The binder covers a mostly helical surface on a nucleotide pyrophosphohydrolase from Lactobacillaceae. Aromatic side chains cluster at one end of this surface, an exposed leucine lies beside an acidic patch in the middle, and a lysine and a loop tryptophan mark the far end. The structures and binding effects described here are all computed, and none has been measured.

The target sequence: MSTETEKVIADLIAFRDQRQWQDFHTLTNLSRALGLEASEVEKIFLWKENDQALTQQDKTELKFELADVLTYAYYMCEKLKVDPNEIVEAKLAQNKKRHWQFEQKRGTK

The starting design is a 66-residue minibinder with a short loop followed by two helices: VEPMVPGEEWFEEILRRFRRLIRRLYREVRARGGRRAARAAVARVVRVYRALRRSMRRMVAAARRR

Predicted complex (target, then binder):
Amino acid sequence: MSTETEKVIADLIAFRDQRQWQDFHTLTNLSRALGLEASEVEKIFLWKENDQALTQQDKTELKFELADVLTYAYYMCEKLKVDPNEIVEAKLAQNKKRHWQFEQKRGTK
Amino acid sequence: VEPMVPGEEWFEEILRRFRRLIRRLYREVRARGGRRAARAAVARVVRVYRALRRSMRRMVAAARRR
Repeated sequence: MSTETEKVIADLIAFRDQRQWQDFHTLTNLSRALGLEASEVEKIFLWKENDQALTQQDKTELKFELADVLTYAYYMCEKLKVDPNEIVEAKLAQNKKRHWQFEQKRGTK
Repeated sequence: VEPMVPGEEWFEEILRRFRRLIRRLYREVRARGGRRAARAAVARVVRVYRALRRSMRRMVAAARRR
């Protein structure tokens, strides 16, 4: 895990622990908080036809809601003892293999 | 007045944000698409909110018994 990612997760854990929230941050509860933040992201675009419709205020709100999404994803990764960047790269590698398999299957009967 | 259980503050903040999101989303969709569209737009969020609220109530009650 990178030093910067380690620092962010350590800061989040310290904040959680200073408030004595750790026992309430179950994976189940964290997943529901993550869902809230994802819904806040989606709401920003509710009436936007395209990205050019985003105001500067919309972009500022999006930045902070993305920070909230990442915060809960990081809490969940810490509980799973996984590096968030490593799991993204591993899944990306799997997705690249599926595209190759679909292309080969399309050419066969 | 009973003292707050540790962690109850986190639940209260998240649940408050859920209620605000639900209220604002419902209002905005209803204004443009009516009640049926507004209820559809919030349905999933309401379901998740209620599940989290149930979890909070159980965990706070358990913590107070200790």

Each trial is compared with the baseline, the best design up to that point, and its replacements carry forward only if it improves on that design.

Is there any binding penalty from R44->Q/V60->A?

Prediction: Yes, a penalty. In the binder's second helix, R44 hydrogen-bonds to target S39 and forms a salt bridge with target E42, while V60 makes no consistent contact. Glutamine cannot supply that charge, which may explain the loss, but the variant cannot be placed reliably on the target.

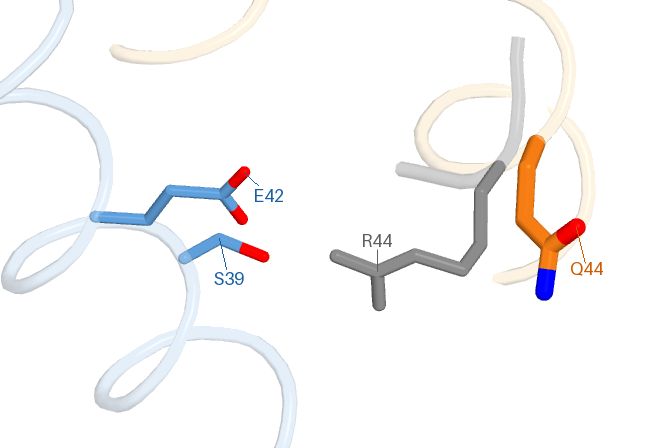
R44->Q beside target S39 and E42, with the old side chain in gray, the new one in orange and target residues in blue. Throughout, dashed lines are the polar contacts of just the one model drawn; the discussion ignores those that don't recur across predictions.

What's the call on G7->V/F18->V: keep, cut or indifferent?

Prediction: Cut; binding worsens. G7, in the binder's loop, only grazes target Q20, W21 and F24, while F18 in the first helix rests against target L36. The variant's position is uncertain. Valine could crowd the loop at 7 or cover the leucine poorly at 18.

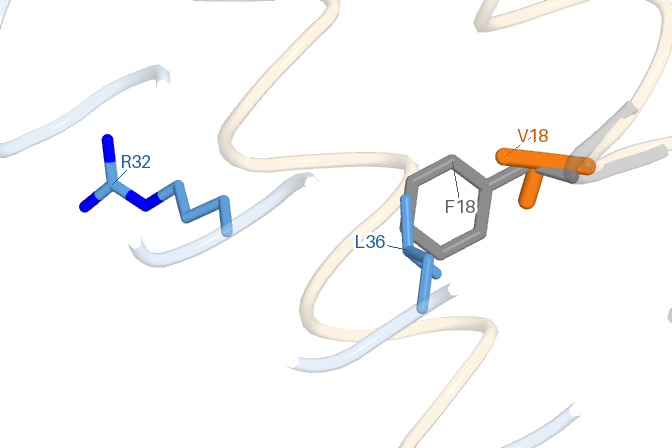
F18->V with target R32 and L36.

Is W10->S/E28->D good or bad for binding?

Prediction: Bad. Binder W10 nestles among target W21, F24, H25, N29 and Y72, and hydrogen-bonds to Y72. Binder E28 pairs with target K43. No dependable binding arrangement emerges for the variant. Serine is far too small to fill the tryptophan's space, making it the likelier culprit, though the shorter acid may contribute.

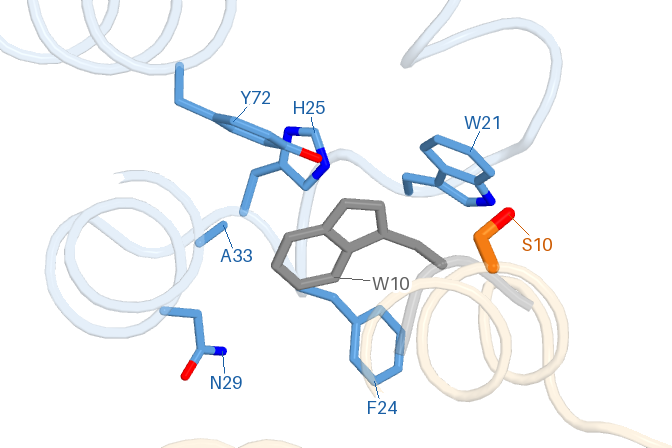
W10->S, overlaid on the earlier design's pose, among target W21, F24, H25, N29, A33 and Y72.

What is the net effect on binding of P6->G/L21->I?

Prediction: A net loss. Binder P6 sits against target Q20, and binder L21 fits among target L36, S39, E40 and K43. Glycine loosens a loop, and isoleucine branches closer to the backbone than leucine does. Either might spoil the fit, but the variant's placement is too doubtful to say.

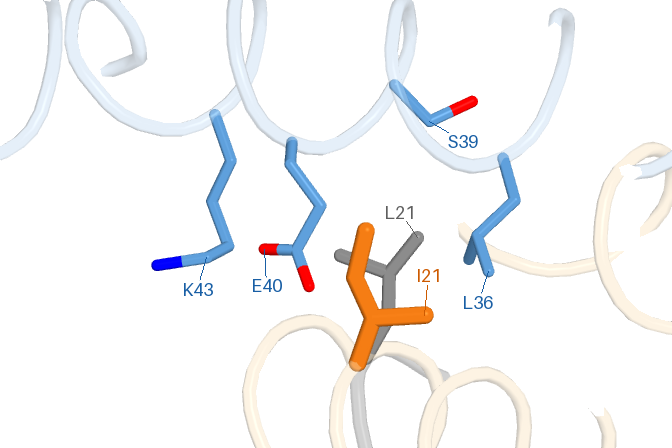
L21->I with target L36, S39, E40 and K43.

Does E9->M/M59->I carry a binding penalty?

Prediction: Yes, a large one. Binder E9 leans on target W21 and binder M59 on target F24, so both replacements affect the aromatic cluster. The variant has no trustworthy pose. Losing the acid could matter, as could exchanging a long, pliable methionine for a stubby isoleucine.

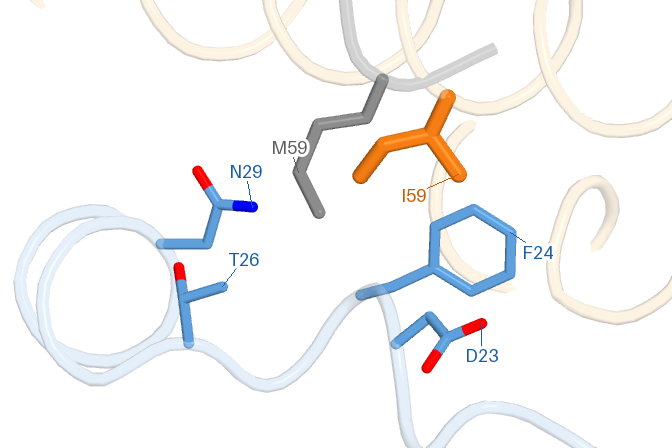
M59->I near target D23, F24, T26 and N29.

Keep, cut or indifferent: R24->E/G33->L?

Prediction: Keep; binding improves. Binder R24 lies against target K43, positive beside positive, and glutamate turns that encounter into a salt bridge. Leucine at 33 brushes target W47, where glycine made no lasting contact. Binder V29 also reaches W47, and binder R20 pairs with target E40. The charge reversal is an attractive explanation, though it is not tested alone. Both replacements join the baseline.

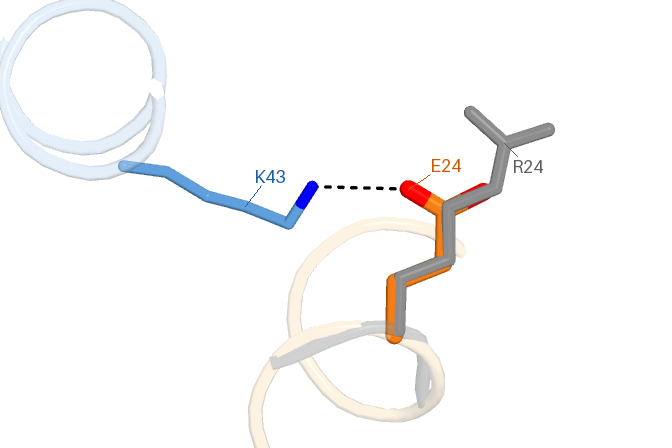
R24->E beside target K43.

Good or bad for binding: P6->S/L52->D?

Prediction: Very bad. Besides giving up the proline against target Q20, this removes a second-helix leucine that lies against target N29 and R32. Aspartate might seem a natural partner for that arginine, but it offers little nonpolar surface and is a poor helix former. With no credible pose for the variant, that explanation stays tentative.

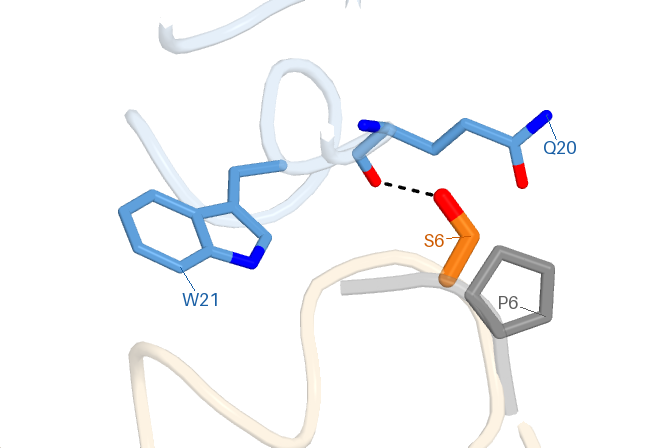
P6->S with target Q20 and W21.

What is the net effect on binding when the baseline takes R17->K/A63->K?

Prediction: A net gain. Binder R17 forms salt bridges with target E37, E65 and D68, and lysine keeps those to E37 and D68. Near the binder's tail, where A63 had no regular partner, K63 lies against target D23 and F24 and forms a salt bridge with D23. Binder W10 adds contact with target A33. The new reach at 63 plausibly helps, although the credit cannot be divided. Both lysines carry forward.

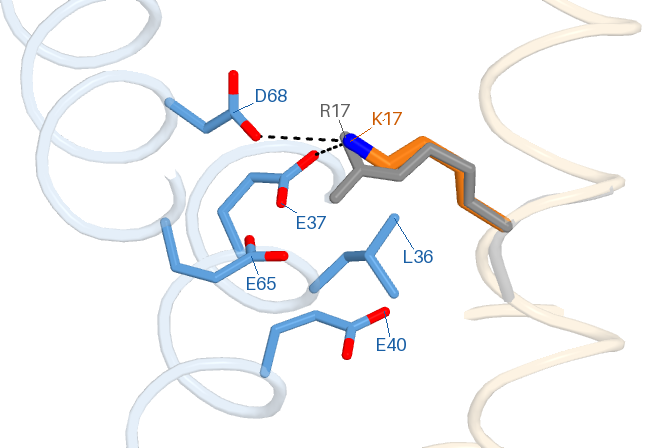
R17->K with target L36, E37, E40, E65 and D68.

Any binding penalty from G7->F/E8->R/E28->P?

Prediction: Yes, a heavy one. Binder F7 settles against target F24, which R8 merely skims, as E8 did. Binder E28 had paired with target K43 and both touched and hydrogen-bonded to target W47; proline retains only a faint touch on W47. Binder K63 also loses its packing against target D23 and F24. Proline may distort the first helix, and the bulkier loop may disturb the other end.

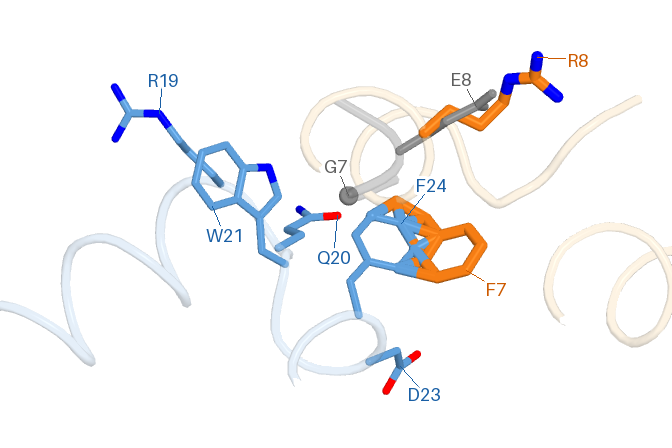
G7->F/E8->R near target R19, Q20, W21, D23 and F24.

What's the call on R20->K/E28->Q: keep, cut or indifferent?

Prediction: Indifferent; binding is about flat, so the baseline stands. Binder K20 drops the arginine's salt bridge to target E40. Binder Q28 gives up the one to target K43 but preserves the packing and hydrogen bond with target W47. Those charge pairs therefore look dispensable here, perhaps because exposed charges are already well served by water.

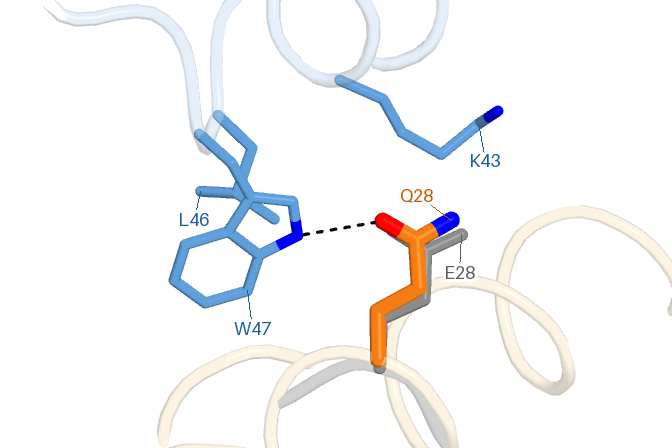
E28->Q with target K43, L46 and W47.

Is R32->M/L52->I/M59->K good or bad for binding?

Prediction: Bad, by a wide margin. Binder M32 touches target W47 as the arginine did. Binder I52 holds on to target R32 but loses N29. Binder K59 stays on target F24 and hydrogen-bonds to the backbone of D23, but leaves T26. Binder E28 also parts from target K43. Poorer packing along the second helix is a plausible cause, and the new hydrogen bond does not appear to compensate.

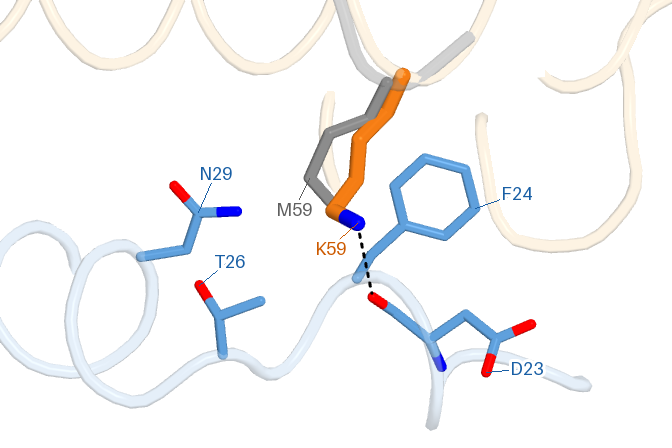
M59->K with target D23, F24, T26 and N29.

What net effect does E28->K/R32->F/L52->Q have on binding?

Prediction: A net loss. Binder K28 moves to target L46, abandoning K43 and W47, and binder V29 loses W47 too. Binder F32 maintains its contact with that tryptophan, while Q52 keeps target N29 and R32 and adds a hydrogen bond to N29's backbone. Binder R20 ends up close to target K43. Charge repulsion and a looser hold on W47 may account for the decline.

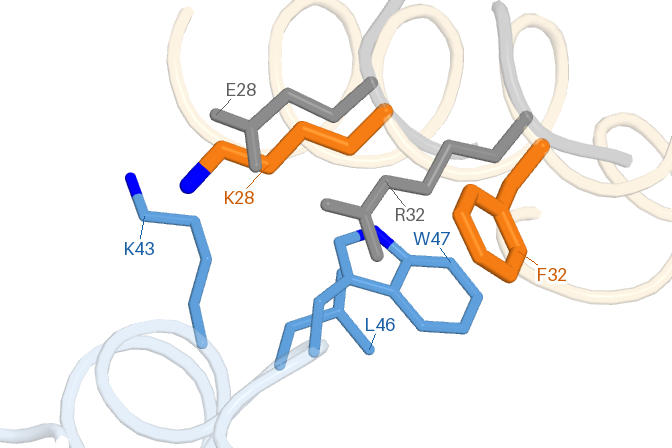
E28->K/R32->F near target K43, L46 and W47.

Is there a binding penalty from E9->D/E12->V/V48->T?

Prediction: None; it's a bonus. In the baseline, binder E9 only grazes target R19 and W21. The shorter aspartate forms a salt bridge with R19 and a hydrogen bond to W21, which looks like the most direct benefit. Binder position 12 remains off the interface, and T48 rests on target R32 as valine did. Binder K17 gains packing against target E37 and E40 and a salt bridge to E65, while binder R20 releases E40. All three replacements enter the baseline.

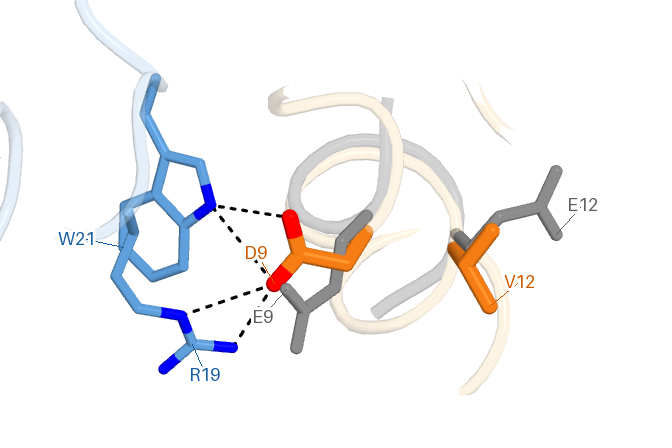
E9->D/E12->V with target R19 and W21.

Keep, cut or indifferent: P6->I/F11->Y/R44->N?

Prediction: Cut; binding worsens. Binder I6 still meets target Q20, and position 44 now has no stable contact with either side chain. The clearest change is at binder position 11, where phenylalanine lies against target F24 and N29 but tyrosine engages neither. The added hydroxyl may be hard to accommodate there.

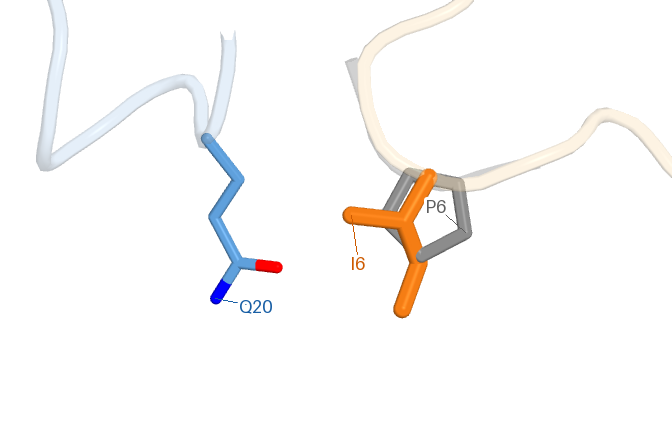
P6->I beside target Q20.

Good or bad for binding: K17->R/V45->H?

Prediction: Bad. Binder R17 keeps the salt bridges to target E37, E65 and D68 but lacks the lysine's packing against L36, E37 and E40. Histidine at 45, like valine, hardly reaches target S39. Binder E13, I14 and L33 lose contacts with target R19, A33 and W47 respectively. Together with the earlier gain from R17->K/A63->K, this hints that lysine fits better, though neither trial isolates it.

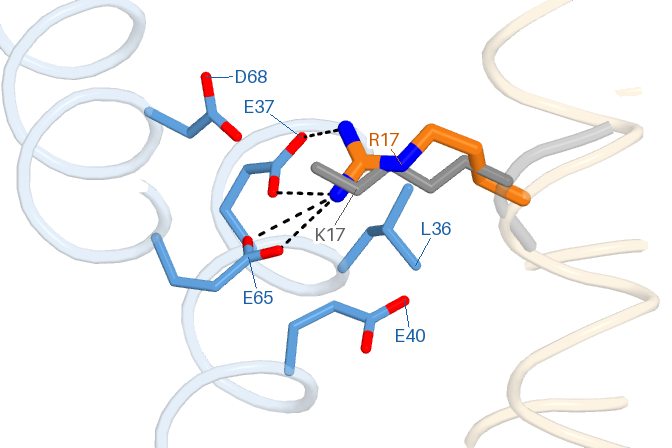
K17->R with target L36, E37, E40, E65 and D68.

What is the net effect on binding of E13->Y/E24->D/L25->P?

Prediction: A net loss. Binder Y13 forfeits the salt bridge to target R19, and D24, perhaps too short, forfeits the one to target K43. Binder P25 presses against K43, which leucine only brushed, but proline may kink the helix. Binder E28 loses its pairing with K43 and L33 its contact with target W47. New contacts from binder F18 and R44 apparently do not make up for this.

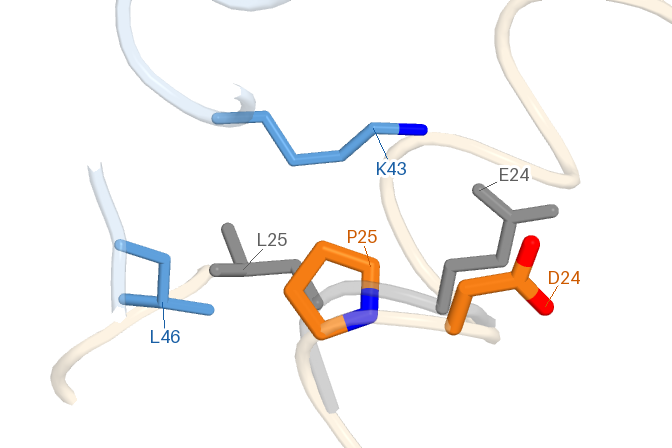
L25->P/E24->D near target K43 and L46.

The best design overall carries E9->D/E12->V/R17->K/R24->E/G33->L/V48->T/A63->K. It has a confidently modelled interface and is predicted to bind far better than the starting design.

Its sequence: VEPMVPGEDWFVEILRKFRRLIRELYREVRARLGRRAARAAVARVVRTYRALRRSMRRMVAAKRRR

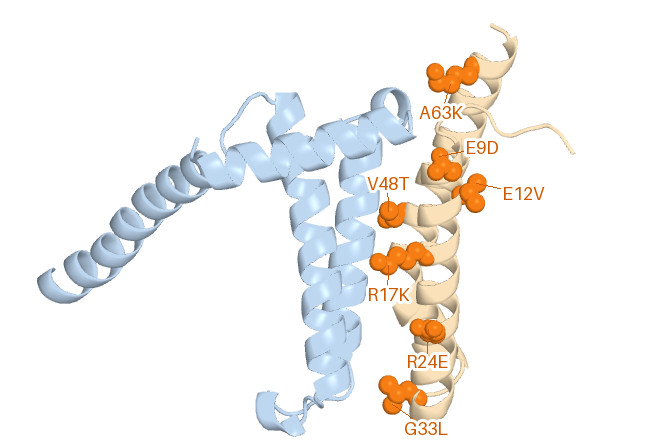
The final complex, with the target in pale blue, the binder in pale orange and side chains that differ from the start as orange spheres.

So what does this target want? Since replacements always came in groups, preferences at single positions are inferences. The predictions favor a nonpolar core: binder W10 and F11 at the cluster around target F24, binder I14, F18 and L21 over target L36, and binder L52 and M59 against target N29 and F24 respectively. Proline at binder position 6 also looks worth keeping.

Around that core, they favor complementary charges of suitable length: aspartate at 9 and glutamate at 13 for target R19, lysine at 17 for target E37, E65 and D68, glutamate at 24 for target K43, and lysine at 63 for target D23. Target W47 is best served by glutamate or glutamine at binder position 28, with binder V29, R32 and L33 alongside.

The predictions argue against shrinking the core aromatics, putting proline into the first helix and placing positive charge near target K43. Even mild-looking swaps, such as leucine to isoleucine or phenylalanine to tyrosine, deserve caution where the binder packs closely against this surface.